Mutations in a nanobody designed against an archaeal DUF1699 protein

The target is a DUF1699 domain-containing protein from Archaea: MKVFKAKRKEDMIAHIREGFTDAEVYITLRPCIDIVVELLENGPNLATIYCPPSLYKLTSDRVRHALEKVGISLEPMGGGAGRPRVYSENDVVEIRKLQKLGHSITRISKELGIPRRTIYYLLRDEDLGTRQP

The starting nanobody, numbered sequentially along its chain, is: QVQLVESGGGLVQAGGSLRLSCAASGRPVSEYTMAWFRQAPGKEREFVAAVLRSGRTQYADSVKGRFTISRDNAKNTVFLQMNSLKPEDTAVYYCAARSAYGSDGSLDLEFYWGQGTQVTVSS

Predicted structure:
Amino acid sequence: MKVFKAKRKEDMIAHIREGFTDAEVYITLRPCIDIVVELLENGPNLATIYCPPSLYKLTSDRVRHALEKVGISLEPMGGGAGRPRVYSENDVVEIRKLQKLGHSITRISKELGIPRRTIYYLLRDEDLGTRQP
Amino acid sequence: QVQLVESGGGLVQAGGSLRLSCAASGRPVSEYTMAWFRQAPGKEREFVAAVLRSGRTQYADSVKGRFTISRDNAKNTVFLQMNSLKPEDTAVYYCAARSAYGSDGSLDLEFYWGQGTQVTVSS
């Protein structure tokens, strides 16, 4: 499964444009038409788009109809709350950077949009945290 | 609105070669991401190769270095050159066309399949 993680739509699209052959993708932004078009153009094997349940619920009927027309499934996947599987070494680096600036875990959670429980989990995983210089 | 017709399948000995063709009608193949999929008996359909609208190609790991996808816009045809064929390449091969845009340039997601062509690789 390919994971496209970004805070901004343009950053996610830039990564999608690198191309991928995965049948399943996970995206961390609301599936909007712009993202869907790029997934379709750059993912010839795409069959299923996963996203967080909250963003799944916010997905427009227009997007749902378009995906259904081309036989692509849109599915919710629990990855944003309490599950770190969609988080990476880059997230740990960002958390640690904000910690060095004196930000509390609560503030880091608000600024990065990462649940507090997930931040504690990510900081506890020495394999992820030991890769920093 | 687009019709896709595959041809060039057949029976071939292991280590042999085949060239599949996918002739398109209705719209230019250059307006689509063109792809080949295959389905062996009792298995799910799997991705083989694609040529994107940009001309960039993508391959499944199982066929890299053995298969080559190409597009001939003048003939409105996509090809799959299959070399060093193995018995596990035995399947029905399907051509597919996918686009986010209709023929008038409006946003309209499209996806078409061909009827398939049988490839059988004997040991």

All structures and binding changes described here are computational predictions, not observations.

Trial 1 changes Arg98 to Gln and Ser99 to Pro in the binder's CDR3. Arg98 lies against target Leu40 and Pro44 and hydrogen-bonds to the Gly43 backbone, while Ser99 grazes target Leu40 and Glu41. Calculations indicate that the pair strongly disfavors complex formation. No reliable pose emerges, perhaps because the arginine's contacts are lost or proline distorts the loop.

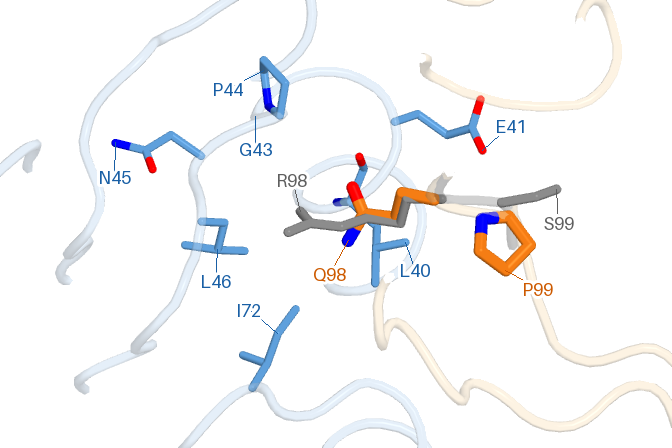
Arg98 to Gln and Ser99 to Pro, overlaid on the earlier pose near target Leu40, Gly43 and Pro44, with old side chains gray, new ones orange and target residues blue. Each close-up shows one of several predicted models, with close polar atoms joined by dashes; a bond that most other predictions lack is treated as absent in the text.

Trial 2 changes Leu52 to Tyr, Arg56 to Tyr, Tyr101 to Arg and Glu110 to Asp. In CDR2, Leu52 touches target Pro44 and Arg56 hydrogen-bonds to target Arg17 and Glu18; in CDR3, Tyr101 touches target Val37 and Glu110 grazes target Val70. The binder is now predicted to bind far less readily. It cannot be placed confidently, and no single mutation can be blamed.

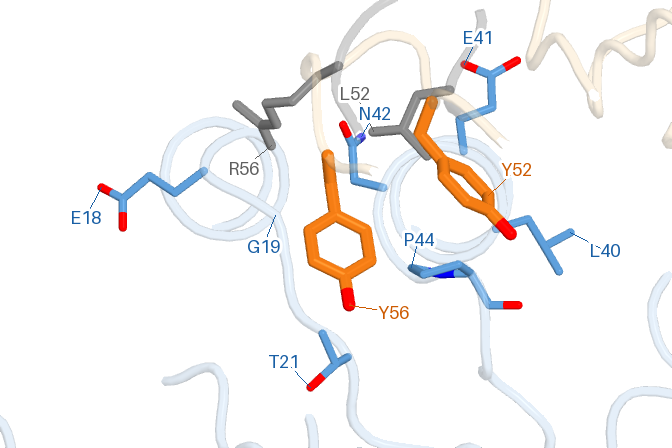
Arg56 to Tyr and Leu52 to Tyr, near target Glu18 and Pro44.

Trial 3 changes only Arg98 to Phe, at the position contacting target Leu40, Gly43 and Pro44. The mutation is predicted to be highly unfavorable for binding. No dependable pose results, suggesting that a rigid ring cannot replace arginine's reach and hydrogen bonding here.

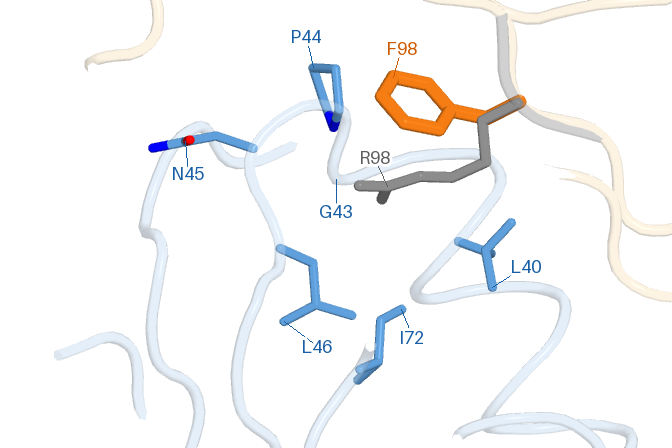
Arg98 to Phe, overlaid on the earlier pose near target Leu40, Gly43 and Pro44.

Trial 4 changes Arg56 to Lys. The arginine hydrogen-bonds to the backbone of target Arg17 and Glu18 and rests against the latter. The sequence containing lysine is predicted to bind more tightly and replaces the starting design as the incumbent. Lys56 keeps the positive charge but only the Glu18 hydrogen bond, so the contacts do not explain the gain.

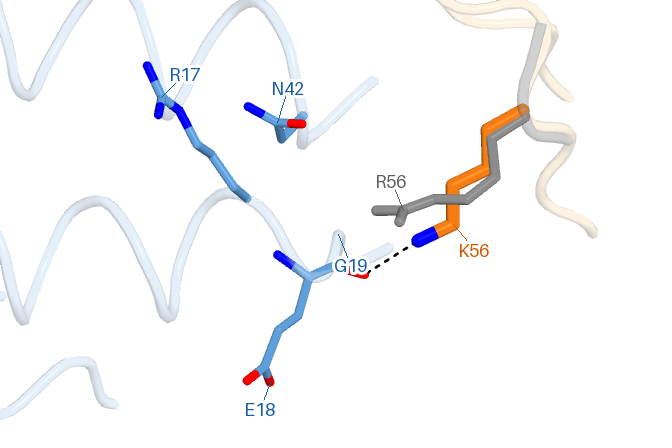
Arg56 to Lys, beside target Arg17 and Glu18.

Trial 5 changes Arg53 to Tyr, Lys56 to Ile and Tyr59 to Gly in CDR2, plus Tyr101 to Ile. The old residues respectively form a salt bridge with target Glu41, hydrogen-bond to Glu18, graze Thr21 and touch Val37. Built from the incumbent, this variant is predicted to be much the weaker binder. Its placement is uncertain; removing two positive charges near target glutamates may contribute.

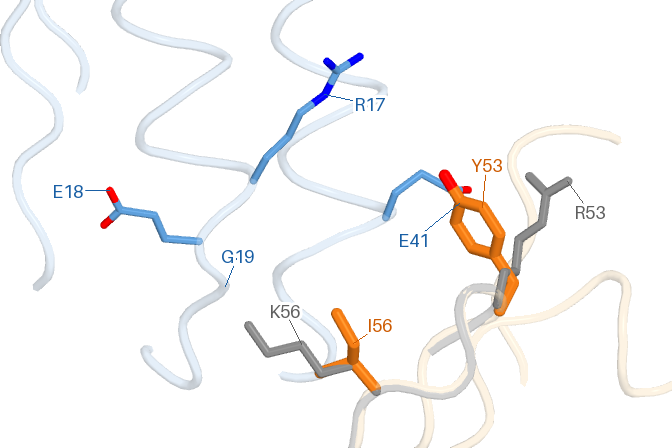
Lys56 to Ile and Arg53 to Tyr, overlaid on the earlier pose near target Glu18 and Glu41.

Trial 6 evaluates Leu52 to Tyr, Gln58 to Trp, Tyr59 to Leu and Tyr101 to Met. Leu52 and Gln58 share target Pro44, Gln58 and marginally Tyr59 reach target Thr21, and Tyr101 meets target Val37. The result is modelled as a far looser binder than the incumbent. It has no trustworthy pose, possibly because two larger rings crowd the target loop around Pro44.

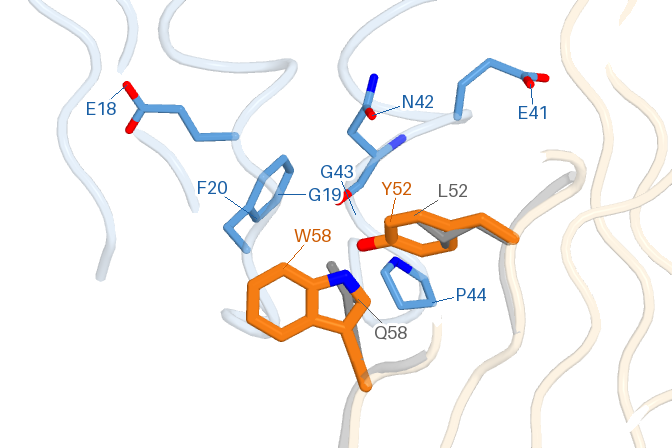
Leu52 to Tyr and Gln58 to Trp, overlaid on the earlier pose near target Gly19, Asn42 and Pro44.

Trial 7 changes Thr33 to Asp in CDR1, where threonine touches target Pro44. Calculations indicate that this strongly disfavors complex formation. No clear binding arrangement is found. A carboxylate is probably poorly suited to a site near the nonpolar proline and acidic Glu41 of the target.

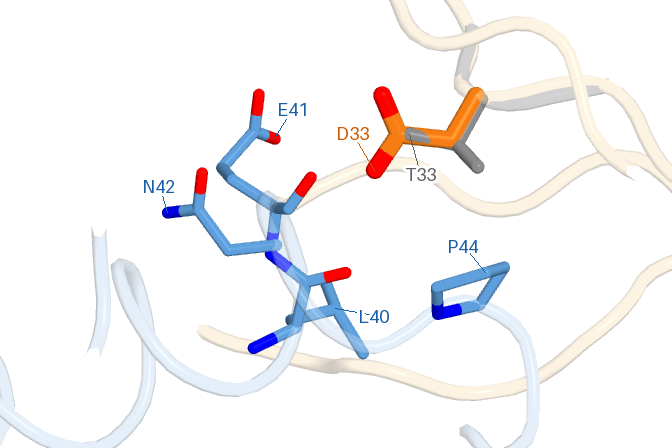
Thr33 to Asp, overlaid on the earlier pose near target Glu41 and Pro44.

Trial 8 changes Gln58 to Phe and Ser99 to Arg. Gln58 lies against target Thr21 and Pro44, and Ser99 skims target Leu40 and Glu41. The binder is now predicted to bind far more readily, and both mutations join the incumbent. Phe58 covers target Gly19 and Thr21, while Arg99 only brushes target Glu41. Binder Leu52 moves from target Pro44 to Asn42, and binder Leu109 gains target Val37. A flat ring may suit the exposed glycine backbone, and arginine may complement the nearby glutamate, but their contributions are not separated.

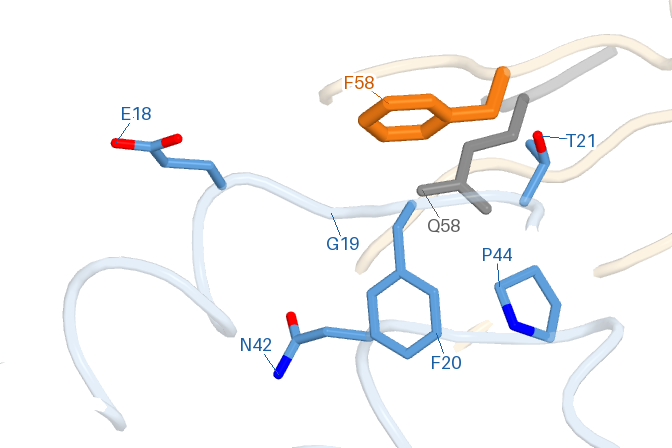
Gln58 to Phe, beside target Gly19, Thr21 and Pro44.

Trial 9 changes Ser106 to Gly and Leu109 to Phe in CDR3. Ser106 makes no lasting contact, whereas Leu109 sits on a hydrophobic helical patch of target Val37, Leu40, Ala66 and Val70. The pair is predicted to be unfavorable for binding. Phe109 adds target Val36 and Leu67 but loses Val37. Glycine may loosen the loop, though the contacts do not establish a cause.

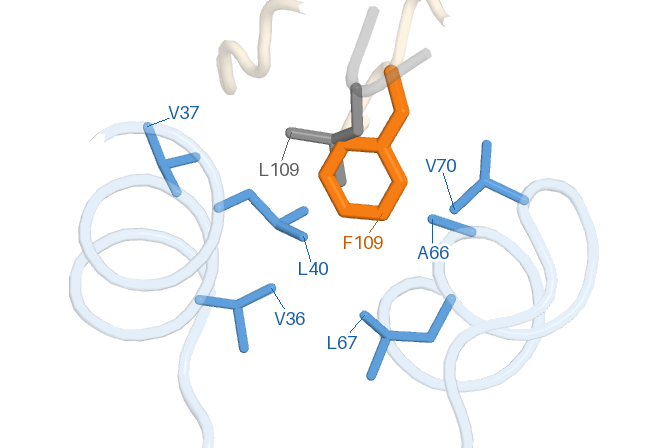
Leu109 to Phe, among target Val36, Leu40, Ala66 and Val70.

Trial 10 combines Leu109 to Phe with Phe111 to Leu. Leu109 occupies the helical patch, and in the incumbent Phe111 touches target Pro44. The sequence containing both is predicted to bind with about unchanged tightness and is not kept. Phe109 adds target Val36 and Leu67, and Leu111 meets target Val70. Contacts lost by binder Tyr101 and Glu110 may offset this broader packing.

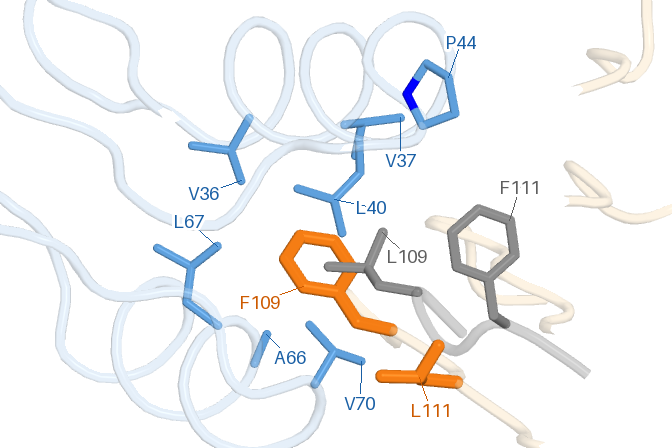
Leu109 to Phe and Phe111 to Leu, near target Val36, Pro44 and Val70.

Trial 11 changes Leu107 to Pro and Leu109 to Arg. Leu107 lightly contacts target Ile33, Val37 and Ala66, beside Leu109 on the patch. Against the incumbent, this variant is predicted to be by far the weaker binder. Pro107 meets target Ile33, Val36 and Ala66, but Arg109 retains only target Val70, hydrogen-bonding to its backbone. A charge likely fits this greasy surface poorly, and proline may also strain the loop.

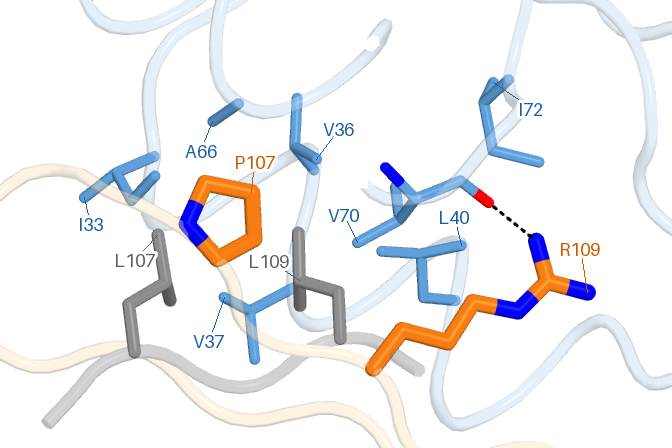
Leu109 to Arg and Leu107 to Pro, near target Ile33, Ala66 and Val70.

Trial 12 evaluates Leu52 to His, Arg98 to Phe, Leu107 to Tyr and Leu109 to Ile. Leu52 touches target Asn42, Arg98 hydrogen-bonds to the target Leu40 backbone, and Leu107 borders the patch that Leu109 fills. The result is computed to be a looser binder than the incumbent. In a shifted pose, His52 hydrogen-bonds to target Glu41, Phe98 meets target Pro44, and Tyr107 spans target Ile33, Val37, Arg62 and Ala66. Ile109 keeps only target Leu40 and Val70. Losing Arg98 is a plausible cost, given trial 3.

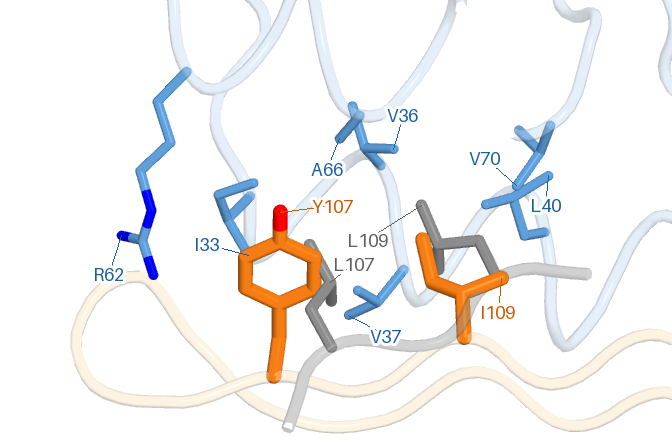
Leu109 to Ile and Leu107 to Tyr, near target Ile33, Leu40, Arg62 and Val70.

Trial 13 changes Lys56 to Gly, Arg99 to Ser, Ala100 to Ser and Leu107 to Gln. Lys56 hydrogen-bonds to target Glu18, and Ala100 touches target Val37 and Glu41, bonding to the latter through its own backbone. Arg99 and Leu107 make glancing contacts. Calculations indicate that the set strongly disfavors complex formation. The pose shifts, Ser100 adds a hydrogen bond to target Glu41, Gln107 meets target Val37, and Gly56 disengages. Losing two positive charges may outweigh the added bond.

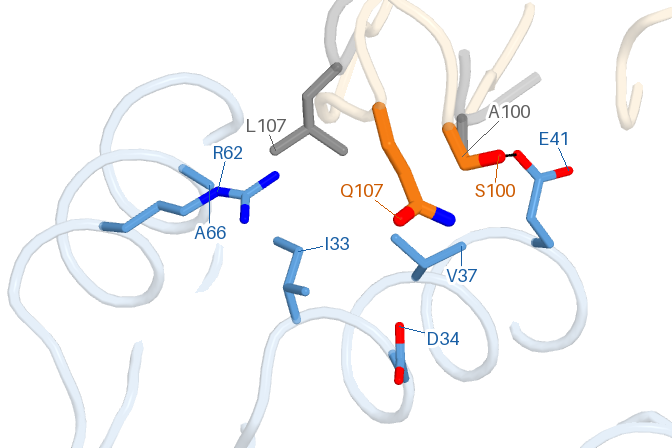
Ala100 to Ser and Leu107 to Gln, near target Ile33, Val37 and Glu41.

Trial 14 changes Phe58 to Met, Tyr59 to Trp, Leu109 to Asp and Glu110 to Arg. Phe58 covers target Gly19 and Thr21, Tyr59 skims the latter, Leu109 fills the patch, and Glu110 touches target Val70. The binder is now expected to bind less readily. In an altered pose, Met58 adds target Phe20 and Pro44, Trp59 stays peripheral, and Arg110 hydrogen-bonds to the backbone of target Asn45 and Leu46. Asp109 holds no stable contact, and vacating the patch may cost more than these additions return.

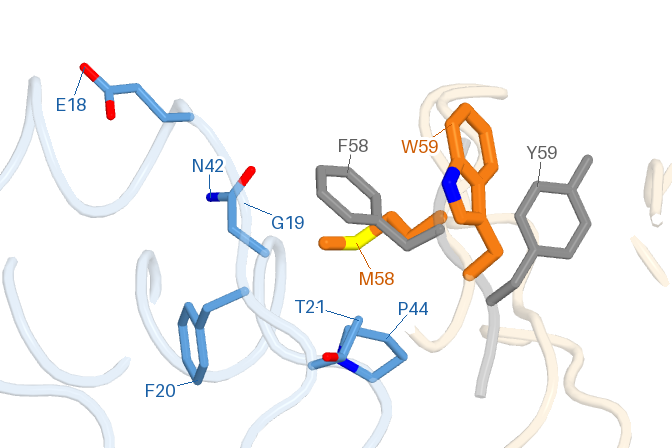
Phe58 to Met and Tyr59 to Trp, near target Gly19, Phe20 and Thr21.

Trial 15 changes Arg99 to Tyr and Leu109 to Val, replacing a glancing contact with target Glu41 and the leucine on the patch. The pair is predicted to be roughly neutral for binding, and the incumbent stays. Tyr99 has no persistent contact, while Val109 touches target Ala66 and Val70 and hydrogen-bonds through its backbone to target Lys69. That bond and renewed packing around target Pro44 may compensate for the smaller side chain.

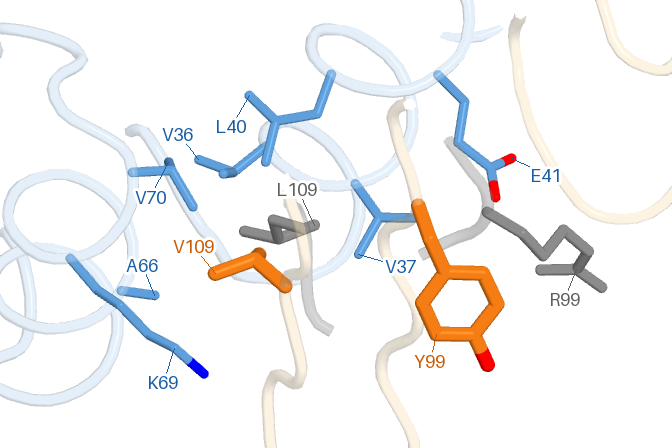
Leu109 to Val and Arg99 to Tyr, near target Glu41, Ala66, Lys69 and Val70.

Trial 16 changes Leu52 to Asn, Tyr101 to Ser, Leu109 to Phe and Phe111 to Leu. The old residues touch target Asn42, Val37, the helical patch and Pro44, respectively. The sequence containing all four is predicted to bind more tightly and becomes the incumbent. The pose shifts: Asn52 hydrogen-bonds to the backbone of target Glu41, which binder Arg53 also engages more fully. Phe109 adds target Val36, Leu111 meets target Val70, and Ser101 only grazes target Val37. Since the mutations at 109 and 111 are about neutral in trial 10, the gain probably requires Asn52, Ser101 or both.

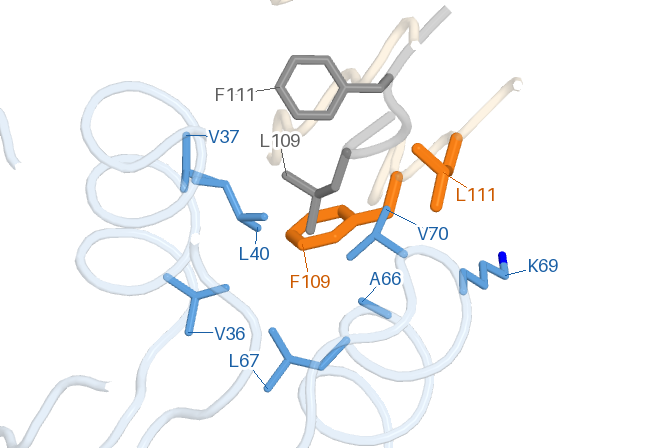
Leu109 to Phe and Phe111 to Leu, near target Val36, Leu40 and Val70.

This design is the best overall, with a confidently modelled interface and far better predicted binding than the start. It carries Asn52, Lys56, Phe58, Arg99, Ser101, Phe109 and Leu111: QVQLVESGGGLVQAGGSLRLSCAASGRPVSEYTMAWFRQAPGKEREFVAAVNRSGKTFYADSVKGRFTISRDNAKNTVFLQMNSLKPEDTAVYYCAARRASGSDGSLDFELYWGQGTQVTVSS

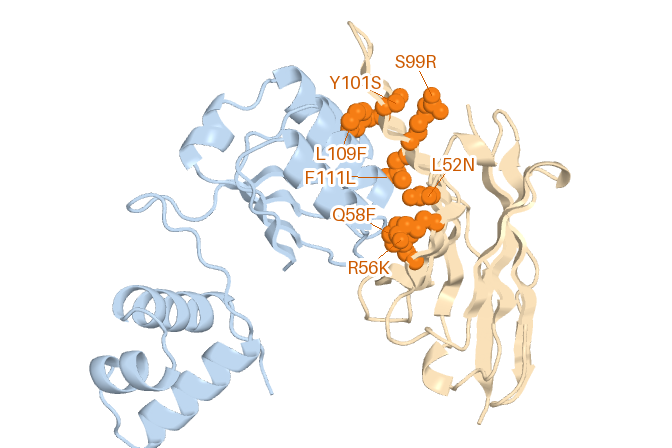
The final complex, with the target pale blue, the binder pale orange and side chains that differ from the start as orange spheres.

The predictions favor a binder that combines polar contacts around target Glu41 with hydrophobic packing on either side. Binder Arg53 supplies the salt bridge, a small polar Asn52 bonds to the target backbone, and Arg98 bonds to the backbone of target Leu40 and Gly43. On one side, binder Phe58, Ala50 and framework Phe47 cover the target loops around Thr21 and Pro44. On the other, binder position 109 suits a nonpolar side chain on the helical patch, flanked by Leu107 and Leu111; leucine, phenylalanine or valine can serve, depending on accompanying mutations. Lysine is preferred to arginine at binder position 56.

The predictions disfavor aspartate at binder position 33 and phenylalanine at 98. Less certainly, because these occur only in combinations, they also disfavor a charge at 109, tyrosine at 52 and loss of the positive charges in CDR2.